# Designing a minibinder against a DUF721 domain-containing protein from Hydrocarboniphaga

Target sequence: MHDDAVSLIGTLRQQPHPLRDLIERAERISALDNALRQWTQEPWFQSIRLANIRGDTVVLFASNAAALVPLRYRQQELLSFLRDSLKLSCTRLETKVRLSVNRRFTRV

Starting binder: QKSKFDSEDIRALKRIIEELEEIIKKYDLDEDLEKALRELRKYIDEFIELRAKKKKTAKEYEKASKDAEELIEKIEQIFFIIEDEQEQR

Backbone model:
Amino acid sequence: MHDDAVSLIGTLRQQPHPLRDLIERAERISALDNALRQWTQEPWFQSIRLANIRGDTVVLFASNAAALVPLRYRQQELLSFLRDSLKLSCTRLETKVRLSVNRRFTRV
Amino acid sequence: QKSKFDSEDIRALKRIIEELEEIIKKYDLDEDLEKALRELRKYIDEFIELRAKKKKTAKEYEKASKDAEELIEKIEQIFFIIEDEQEQR
């Protein structure tokens, strides 16, 4: 007996189509965000999360406006990484300041 | 008194249910998205109920904690997606 597929995510994937699709999309974006951590180790980037992908646009949420300054100066470098390393067909970055980036439900 | 594990995870999941209800009220969601969020809420309610009813070994608590953390992290990503897309409308 082995536990090769038992997880809450696996259980959610067995749900009706609307919920299943939402979970699968969230899983895909989370995996890309994890891979995005390889781009730079600079501290300001720890404030930035990959929030969504809409067509050719990658959407980033920043927990504070200060992180937007270094991001702006390196925007083309990041787009190159997303295309070359993560194989995304993106041409635009959208960045939004959102306090939700810092929200951890376990840390209120 | 409840175990620390049960209290933290259960409180987090209950806050998630509250946020789901607020999202459903706040935005004019399309039918498929609203249905998905209501189904997610029902699943979380069932998850909480099942955990509250079972006595667990220490090993079972550890697995349940990891399962809950995975669920919470995915829901946080879902909230990012919803926040972004509803602002585009």

All structures and binding outcomes described here were predicted computationally, not measured.

## Round 1

Ala36Asp/Leu40Phe/Ala68Gln was expected to bind about as well as the starting design, which remained the running best. Asp36, in the binder's second helix, hydrogen-bonded to the backbone of target Leu19, while Phe40 reached target Leu12 and Leu19 more fully than leucine had. Several contacts with target Phe105 disappeared, perhaps offsetting these gains.

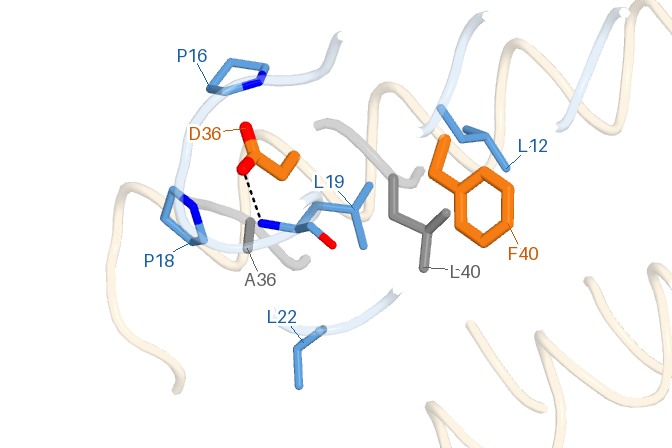
Ala36Asp and Leu40Phe near target Leu12, Pro18 and Leu19, with old side chains gray, new ones orange and target residues blue. In every panel, a dashed line is a polar contact in that particular model; a bond that most other predictions lack is treated as absent in the text.

## Round 2

Asp84Gln/Glu85Asp/Glu87Lys gave what was expected to be a much weaker binder. In the third helix, neutral Gln84 lost aspartate's salt bridges to target Arg54 and Lys96, and Lys87 lost the one to target Arg98. Asp85 still paired with target Arg25, but the pose shifted. Removing acids opposite this basic surface was the likely cost.

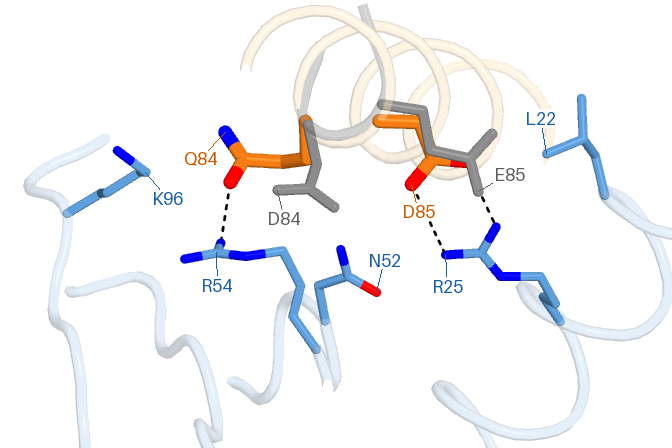
Asp84Gln and Glu85Asp near target Arg25, Asn52, Arg54 and Lys96, with the old binder overlaid on the new pose.

## Round 3

With Ala36Tyr/Ile81Gln/Asp84Glu, the design was expected to be a far weaker binder. It could not be placed reliably, so its contacts were unknown. Ala36 had sat against target Pro18 and Leu19, and Ile81 against target Ala26 and Ile29. Added bulk at the first site or polarity at the second may have interfered.

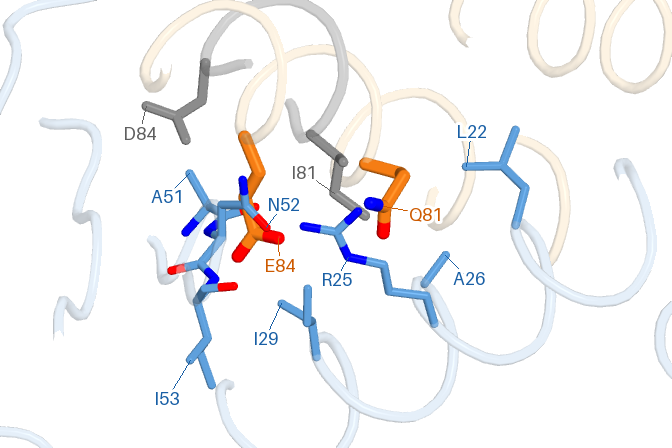
Asp84Glu and Ile81Gln overlaid on the earlier pose, near target Ala26, Ile29 and Asn52.

## Round 4

A much weaker binder was also predicted for Ala12Asp/Arg15His/Asp84Tyr. Both substitutions in the first helix gave up contact with target Phe105. Tyr84 hydrogen-bonded to target Glu94 but could not replace the salt bridges to target Arg54 and Lys96, so two separate parts of the interface suffered.

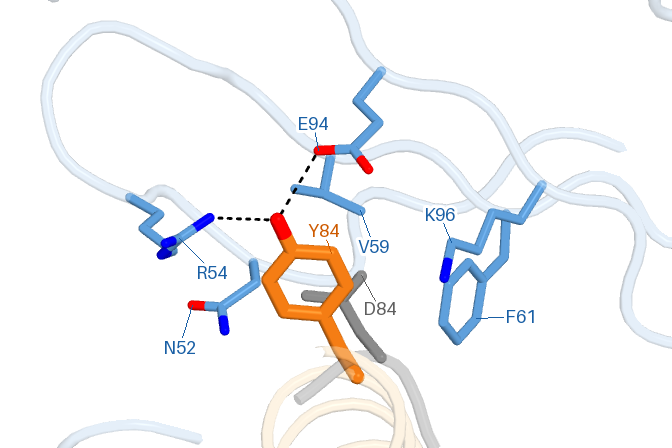
Asp84Tyr among target Asn52, Arg54, Val59, Glu94 and Lys96.

## Round 5

Ala12Leu/Gln77Asn/Glu85Gly was expected to be a weaker binder. Leu12 extended its contacts to target Thr106 and Arg107, but the shorter Asn77 no longer reached target Ile29 or the backbone of Leu50 and Ala51. Gly85 lost the salt bridge to target Arg25 and, being flexible, may have loosened the helix.

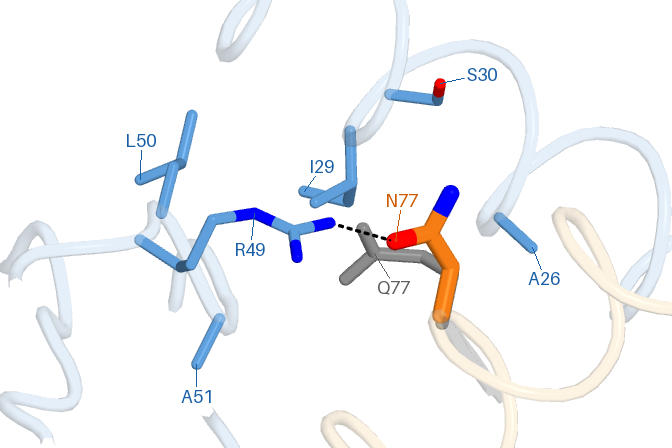
Gln77Asn near target Ala26, Ile29, Ser30, Leu50 and Ala51.

## Round 6

The prediction for Lys35Arg/Glu76Ile/Ile81Val was again a weaker binder. Ile76 still touched target Phe105 but lacked glutamate's hydrogen bond to its backbone. Val81, a carbon smaller than isoleucine, withdrew from target Arg25, Ala26 and Ile29. Either loss could have mattered, whereas binder position 35 stayed clear of the target.

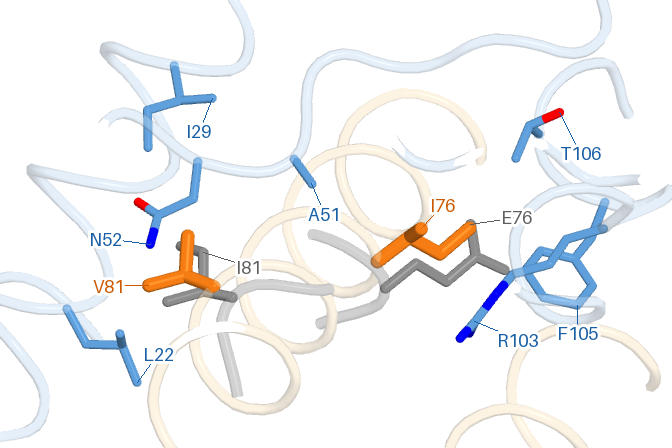
Ile81Val and Glu76Ile near target Ile29, Asn52 and Phe105.

## Round 7

Leu37Glu/Tyr43Asn/Lys63Ile was expected to be a substantially weaker binder. Tyr43 had rested against target Thr11 and Leu12, but none of the new side chains held a contact, and the pose moved. Making two hydrophobic positions polar probably disrupted the second helix's nonpolar face.

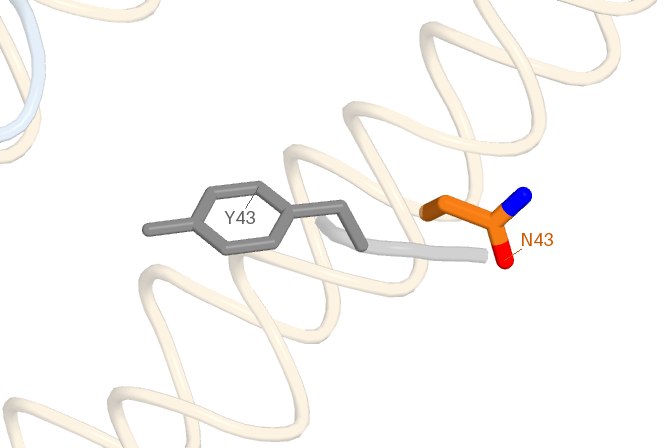
Tyr43Asn, with the old binder overlaid on the new pose and no target residue close enough to draw.

## Round 8

Lys35Leu/Ile78Trp/Asp84Phe left a design expected to be a far weaker binder. Its placement was too uncertain to read contacts from. Tryptophan may have been too large for Ile78's site against target Leu22 and Ala26, and phenylalanine had no charge to offer target Arg54 and Lys96.

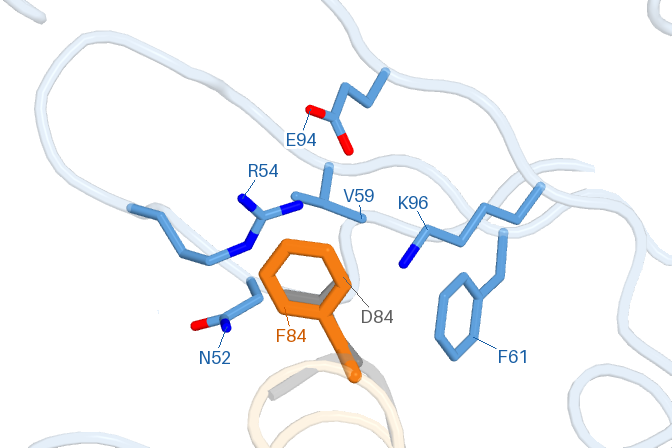
Asp84Phe overlaid on the earlier pose, near target Asn52, Arg54 and Lys96.

## Round 9

For Glu39Trp/Phe80Ala/Asp84Gln, the expectation was a much weaker binder, despite Trp39 spreading over target Thr11, Leu12, Gln15 and Leu19. Phe80 had filled a site lined by target Arg49, Ala51, Phe61, Ser100 and Val101, which alanine left nearly empty. Gln84 made hydrogen bonds but no salt bridges, plausibly compounding the loss.

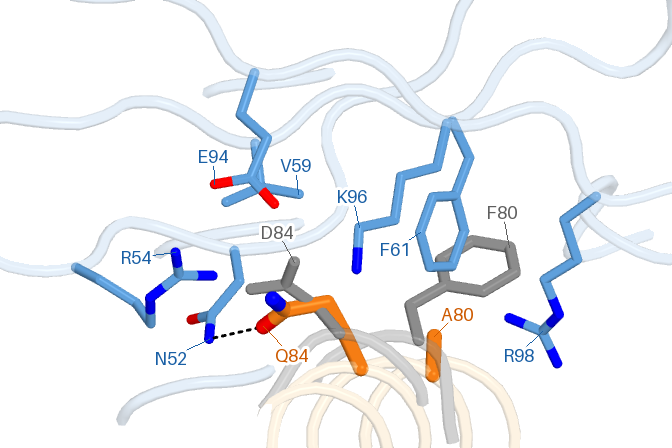
Asp84Gln and Phe80Ala near target Asn52, Arg54, Phe61 and Lys96.

## Round 10

Lys25Leu/Phe47Trp/Lys74Ile was expected to be a stronger binder and became the running best, with all three substitutions carried forward. Trp47 offered a larger ring to target Leu8, Ile74 lay against target Ile9 and Glu27 as lysine had, and Leu25 made no lasting contact. Better hydrophobic fit may have helped, as may a new salt bridge from binder Glu69 to target Arg107, but no substitution could be credited alone.

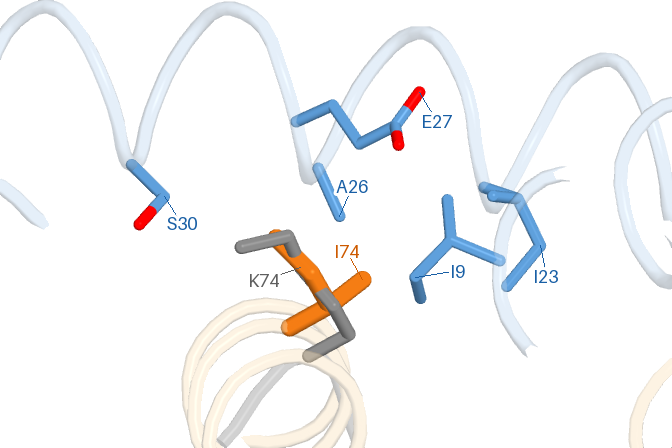
Lys74Ile near target Ile9, Ala26 and Glu27.

## Round 11

Phe5Ser/Glu83Asp/Glu87Leu left expected binding essentially level with the new running best and was not kept. Asp83 retained a salt bridge to target Arg98 but lost the hydrogen bond to target Ser100. Leu87 gave up salt bridges to target Lys96 and Arg98, suggesting these were dispensable. Phe5 had only grazed the target.

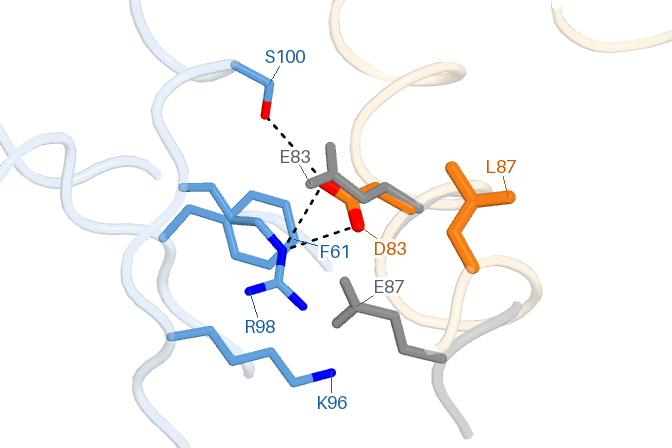
Glu83Asp and Glu87Leu near target Phe61, Lys96, Arg98 and Ser100.

## Round 12

A weaker binder was expected from Leu71Trp/Glu83Trp/Glu85Asn. Trp71 touched the same target residues as leucine, Leu8 and Ile9. Trp83 and Asn85 stayed at the interface but forfeited salt bridges to target Arg98 and Arg25, respectively, which suggested that the lost charge pairing was costly.

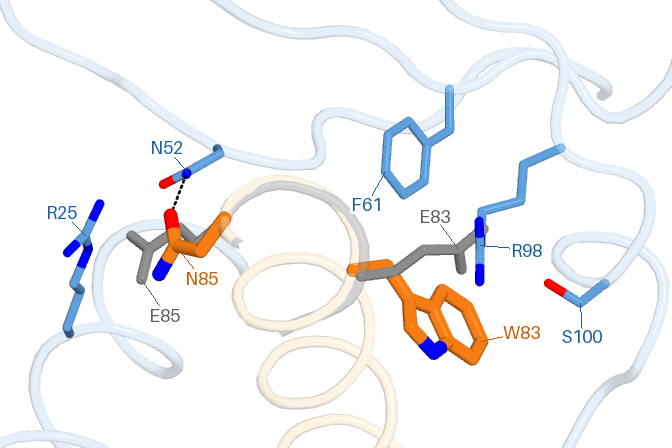
Glu83Trp and Glu85Asn near target Arg25, Asn52, Phe61 and Arg98.

## Round 13

Ala36Trp/Ile74Asn/Gln88Asp was expected to be a much weaker binder. Trp36 lost alanine's contacts with target Pro18 and Leu19, and polar Asn74 only brushed target Ile9. Asp88 gained a salt bridge to target Arg54 but sat near the like-charged target Glu94. The lost nonpolar contacts probably outweighed that gain.

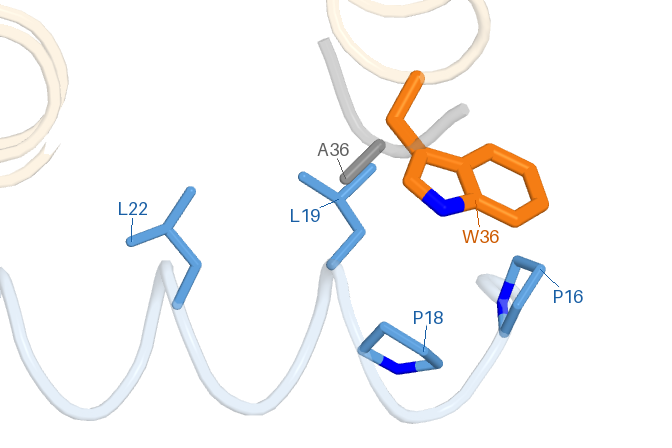
Ala36Trp near target Pro16, Pro18, Leu19 and Leu22.

## Round 14

Lys63Asp/Ile78Pro/Ile81Val produced what was expected to be a far weaker binder, in a different pose. Pro78 lost isoleucine's contacts with target Leu22 and Ala26, and Val81 merely skimmed target Asn52. Proline lacks the backbone hydrogen that a helix needs, so it may have distorted the third helix.

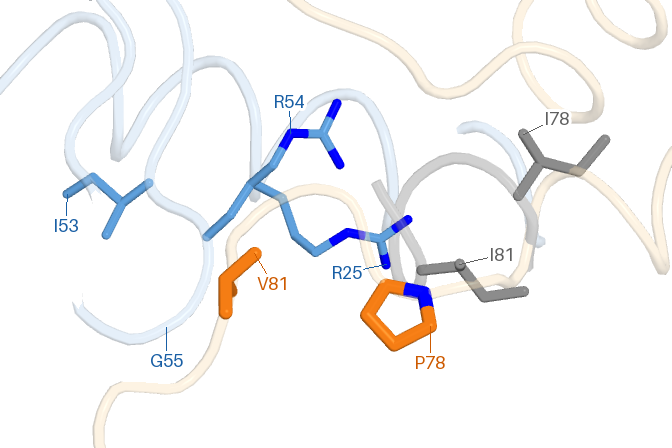
Ile81Val and Ile78Pro near target Arg25, Ile53 and Arg54, with the old binder overlaid on the new pose.

## Round 15

Glu39Leu/Glu76Asn/Gln77Thr was expected to be neither a stronger nor a weaker binder, and the running best stood. Leu39 settled against target Leu19, and Asn76 preserved the hydrogen bond to the backbone of target Phe105. Thr77 kept touching target Ala26 and Ile29 without glutamine's backbone hydrogen bonds, implying that those were not essential.

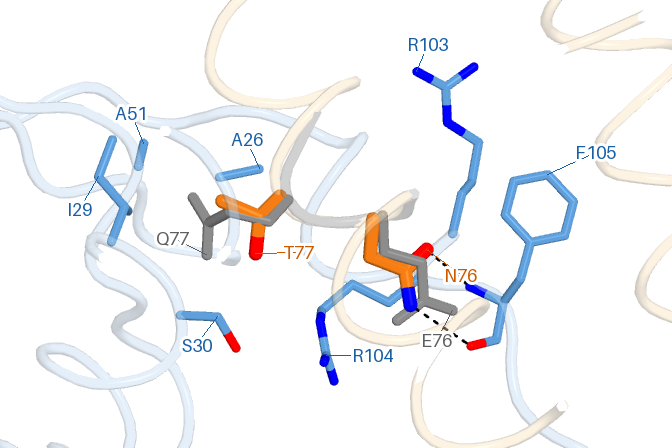
Gln77Thr and Glu76Asn near target Ala26, Ile29, Arg104 and Phe105.

## Round 16

With Glu70Gln/Phe79Tyr/Asp84Glu, a weaker binder was predicted. Gln70 lost contact with target Ile9, and Tyr79 traded contact with target Phe105 for a hydrogen bond to target Arg104. Glu84 preserved aspartate's salt bridges, so the lost packing seemed the likelier cause, although a cost from the longer acid could not be excluded.

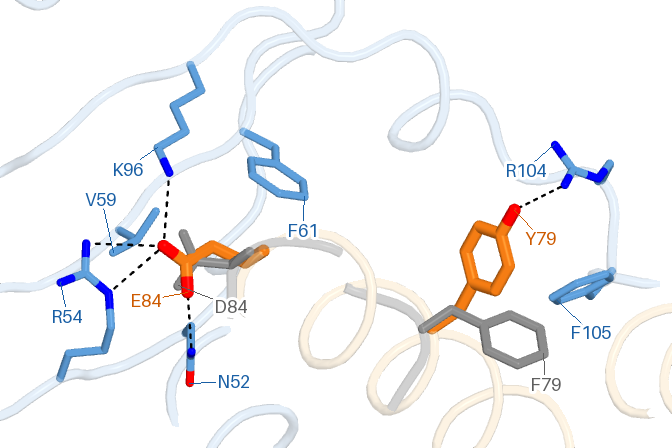
Asp84Glu and Phe79Tyr near target Arg54, Lys96, Arg104 and Phe105.

## Round 17

Expected binding hardly changed with Phe5Glu/Ile74Tyr/Glu87Tyr, which was not carried forward. Tyr74 left target Ile9 and lay against target Glu27 and Ser30, so this position appeared to tolerate a ring. Neither Glu5 nor Tyr87 engaged the target, further evidence that Glu87's salt bridges contributed little.

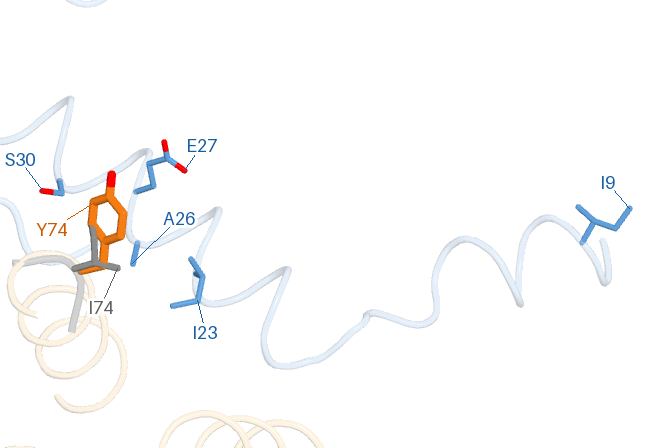
Ile74Tyr near target Ile9, Glu27 and Ser30.

## Round 18

Ala12Ile/Glu76Asn/Gln77Val was expected to be a stronger binder and replaced the running best. Ile12 reached target Arg107, and Asn76 hydrogen-bonded to the backbone of target Arg104 and Phe105. Val77 gave up glutamine's hydrogen bonds but set a nonpolar side chain against target Ala26, Ile29 and Ser30. Asn76 had also appeared in round 15 without a net gain, pointing tentatively to Ile12, Val77 or the combination.

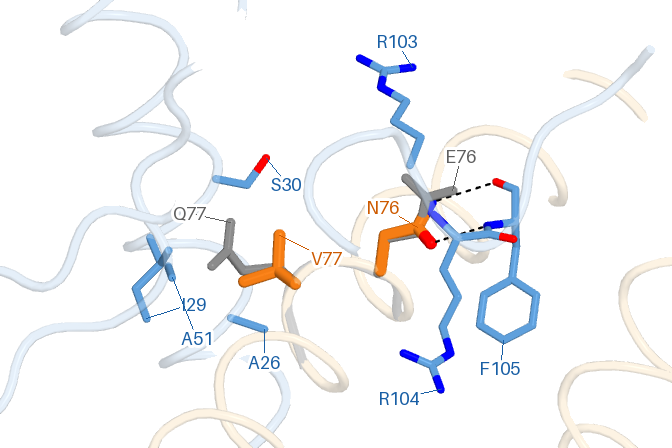
Gln77Val and Glu76Asn near target Ala26, Ile29, Ser30, Arg104 and Phe105.

## The final design and what the target wants

The best design overall combined the substitutions of rounds 10 and 18. It had a confidently predicted interface and was expected to be a stronger binder than the start.

Final binder: QKSKFDSEDIRILKRIIEELEEIILKYDLDEDLEKALRELRKYIDEWIELRAKKKKTAKEYEKASKDAEELIEIINVIFFIIEDEQEQR

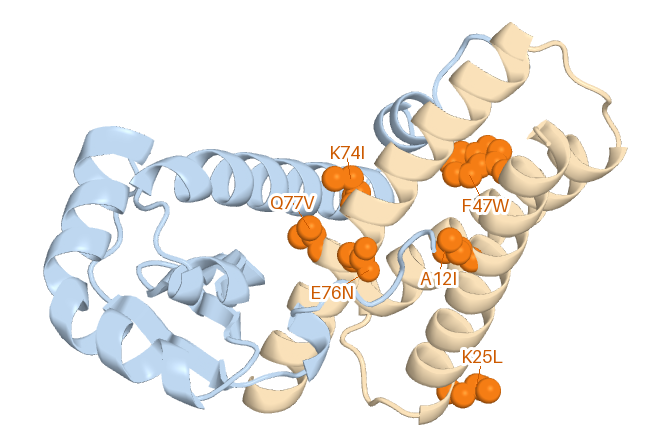
The final complex, with the target pale blue, the binder pale orange and side chains that differ from the start as orange spheres.

Because substitutions always came in groups, preferences at single positions were inferences. The predictions favored a third helix with a hydrophobic center: Ile74, Val77, Ile78 and Ile81 along the target helix bearing Leu22, Ala26 and Ile29, and the ring of Phe80 against target Ala51 and Phe61. Beside these they favored acids: Asp84 facing target Arg54 and Lys96, Glu85 facing target Arg25, and aspartate or glutamate at binder position 83. Glu87 was replaceable.

At the target's C-terminal loop, the predictions favored a side chain at binder position 76 that could hydrogen-bond to the backbone, nonpolar neighbors such as Ile16 and Phe79 around target Phe105, and Ile12 against target Arg107. On the second helix, they favored a small residue at position 36 and aromatic rings at 43 and 47, against target Leu12 and Leu8.

The predictions argued against removing the charge at binder position 84, shrinking Phe80 or Ile81, placing large rings at 36 or 78, putting proline in the third helix, and swapping Tyr43 or Ile74 for a small polar residue.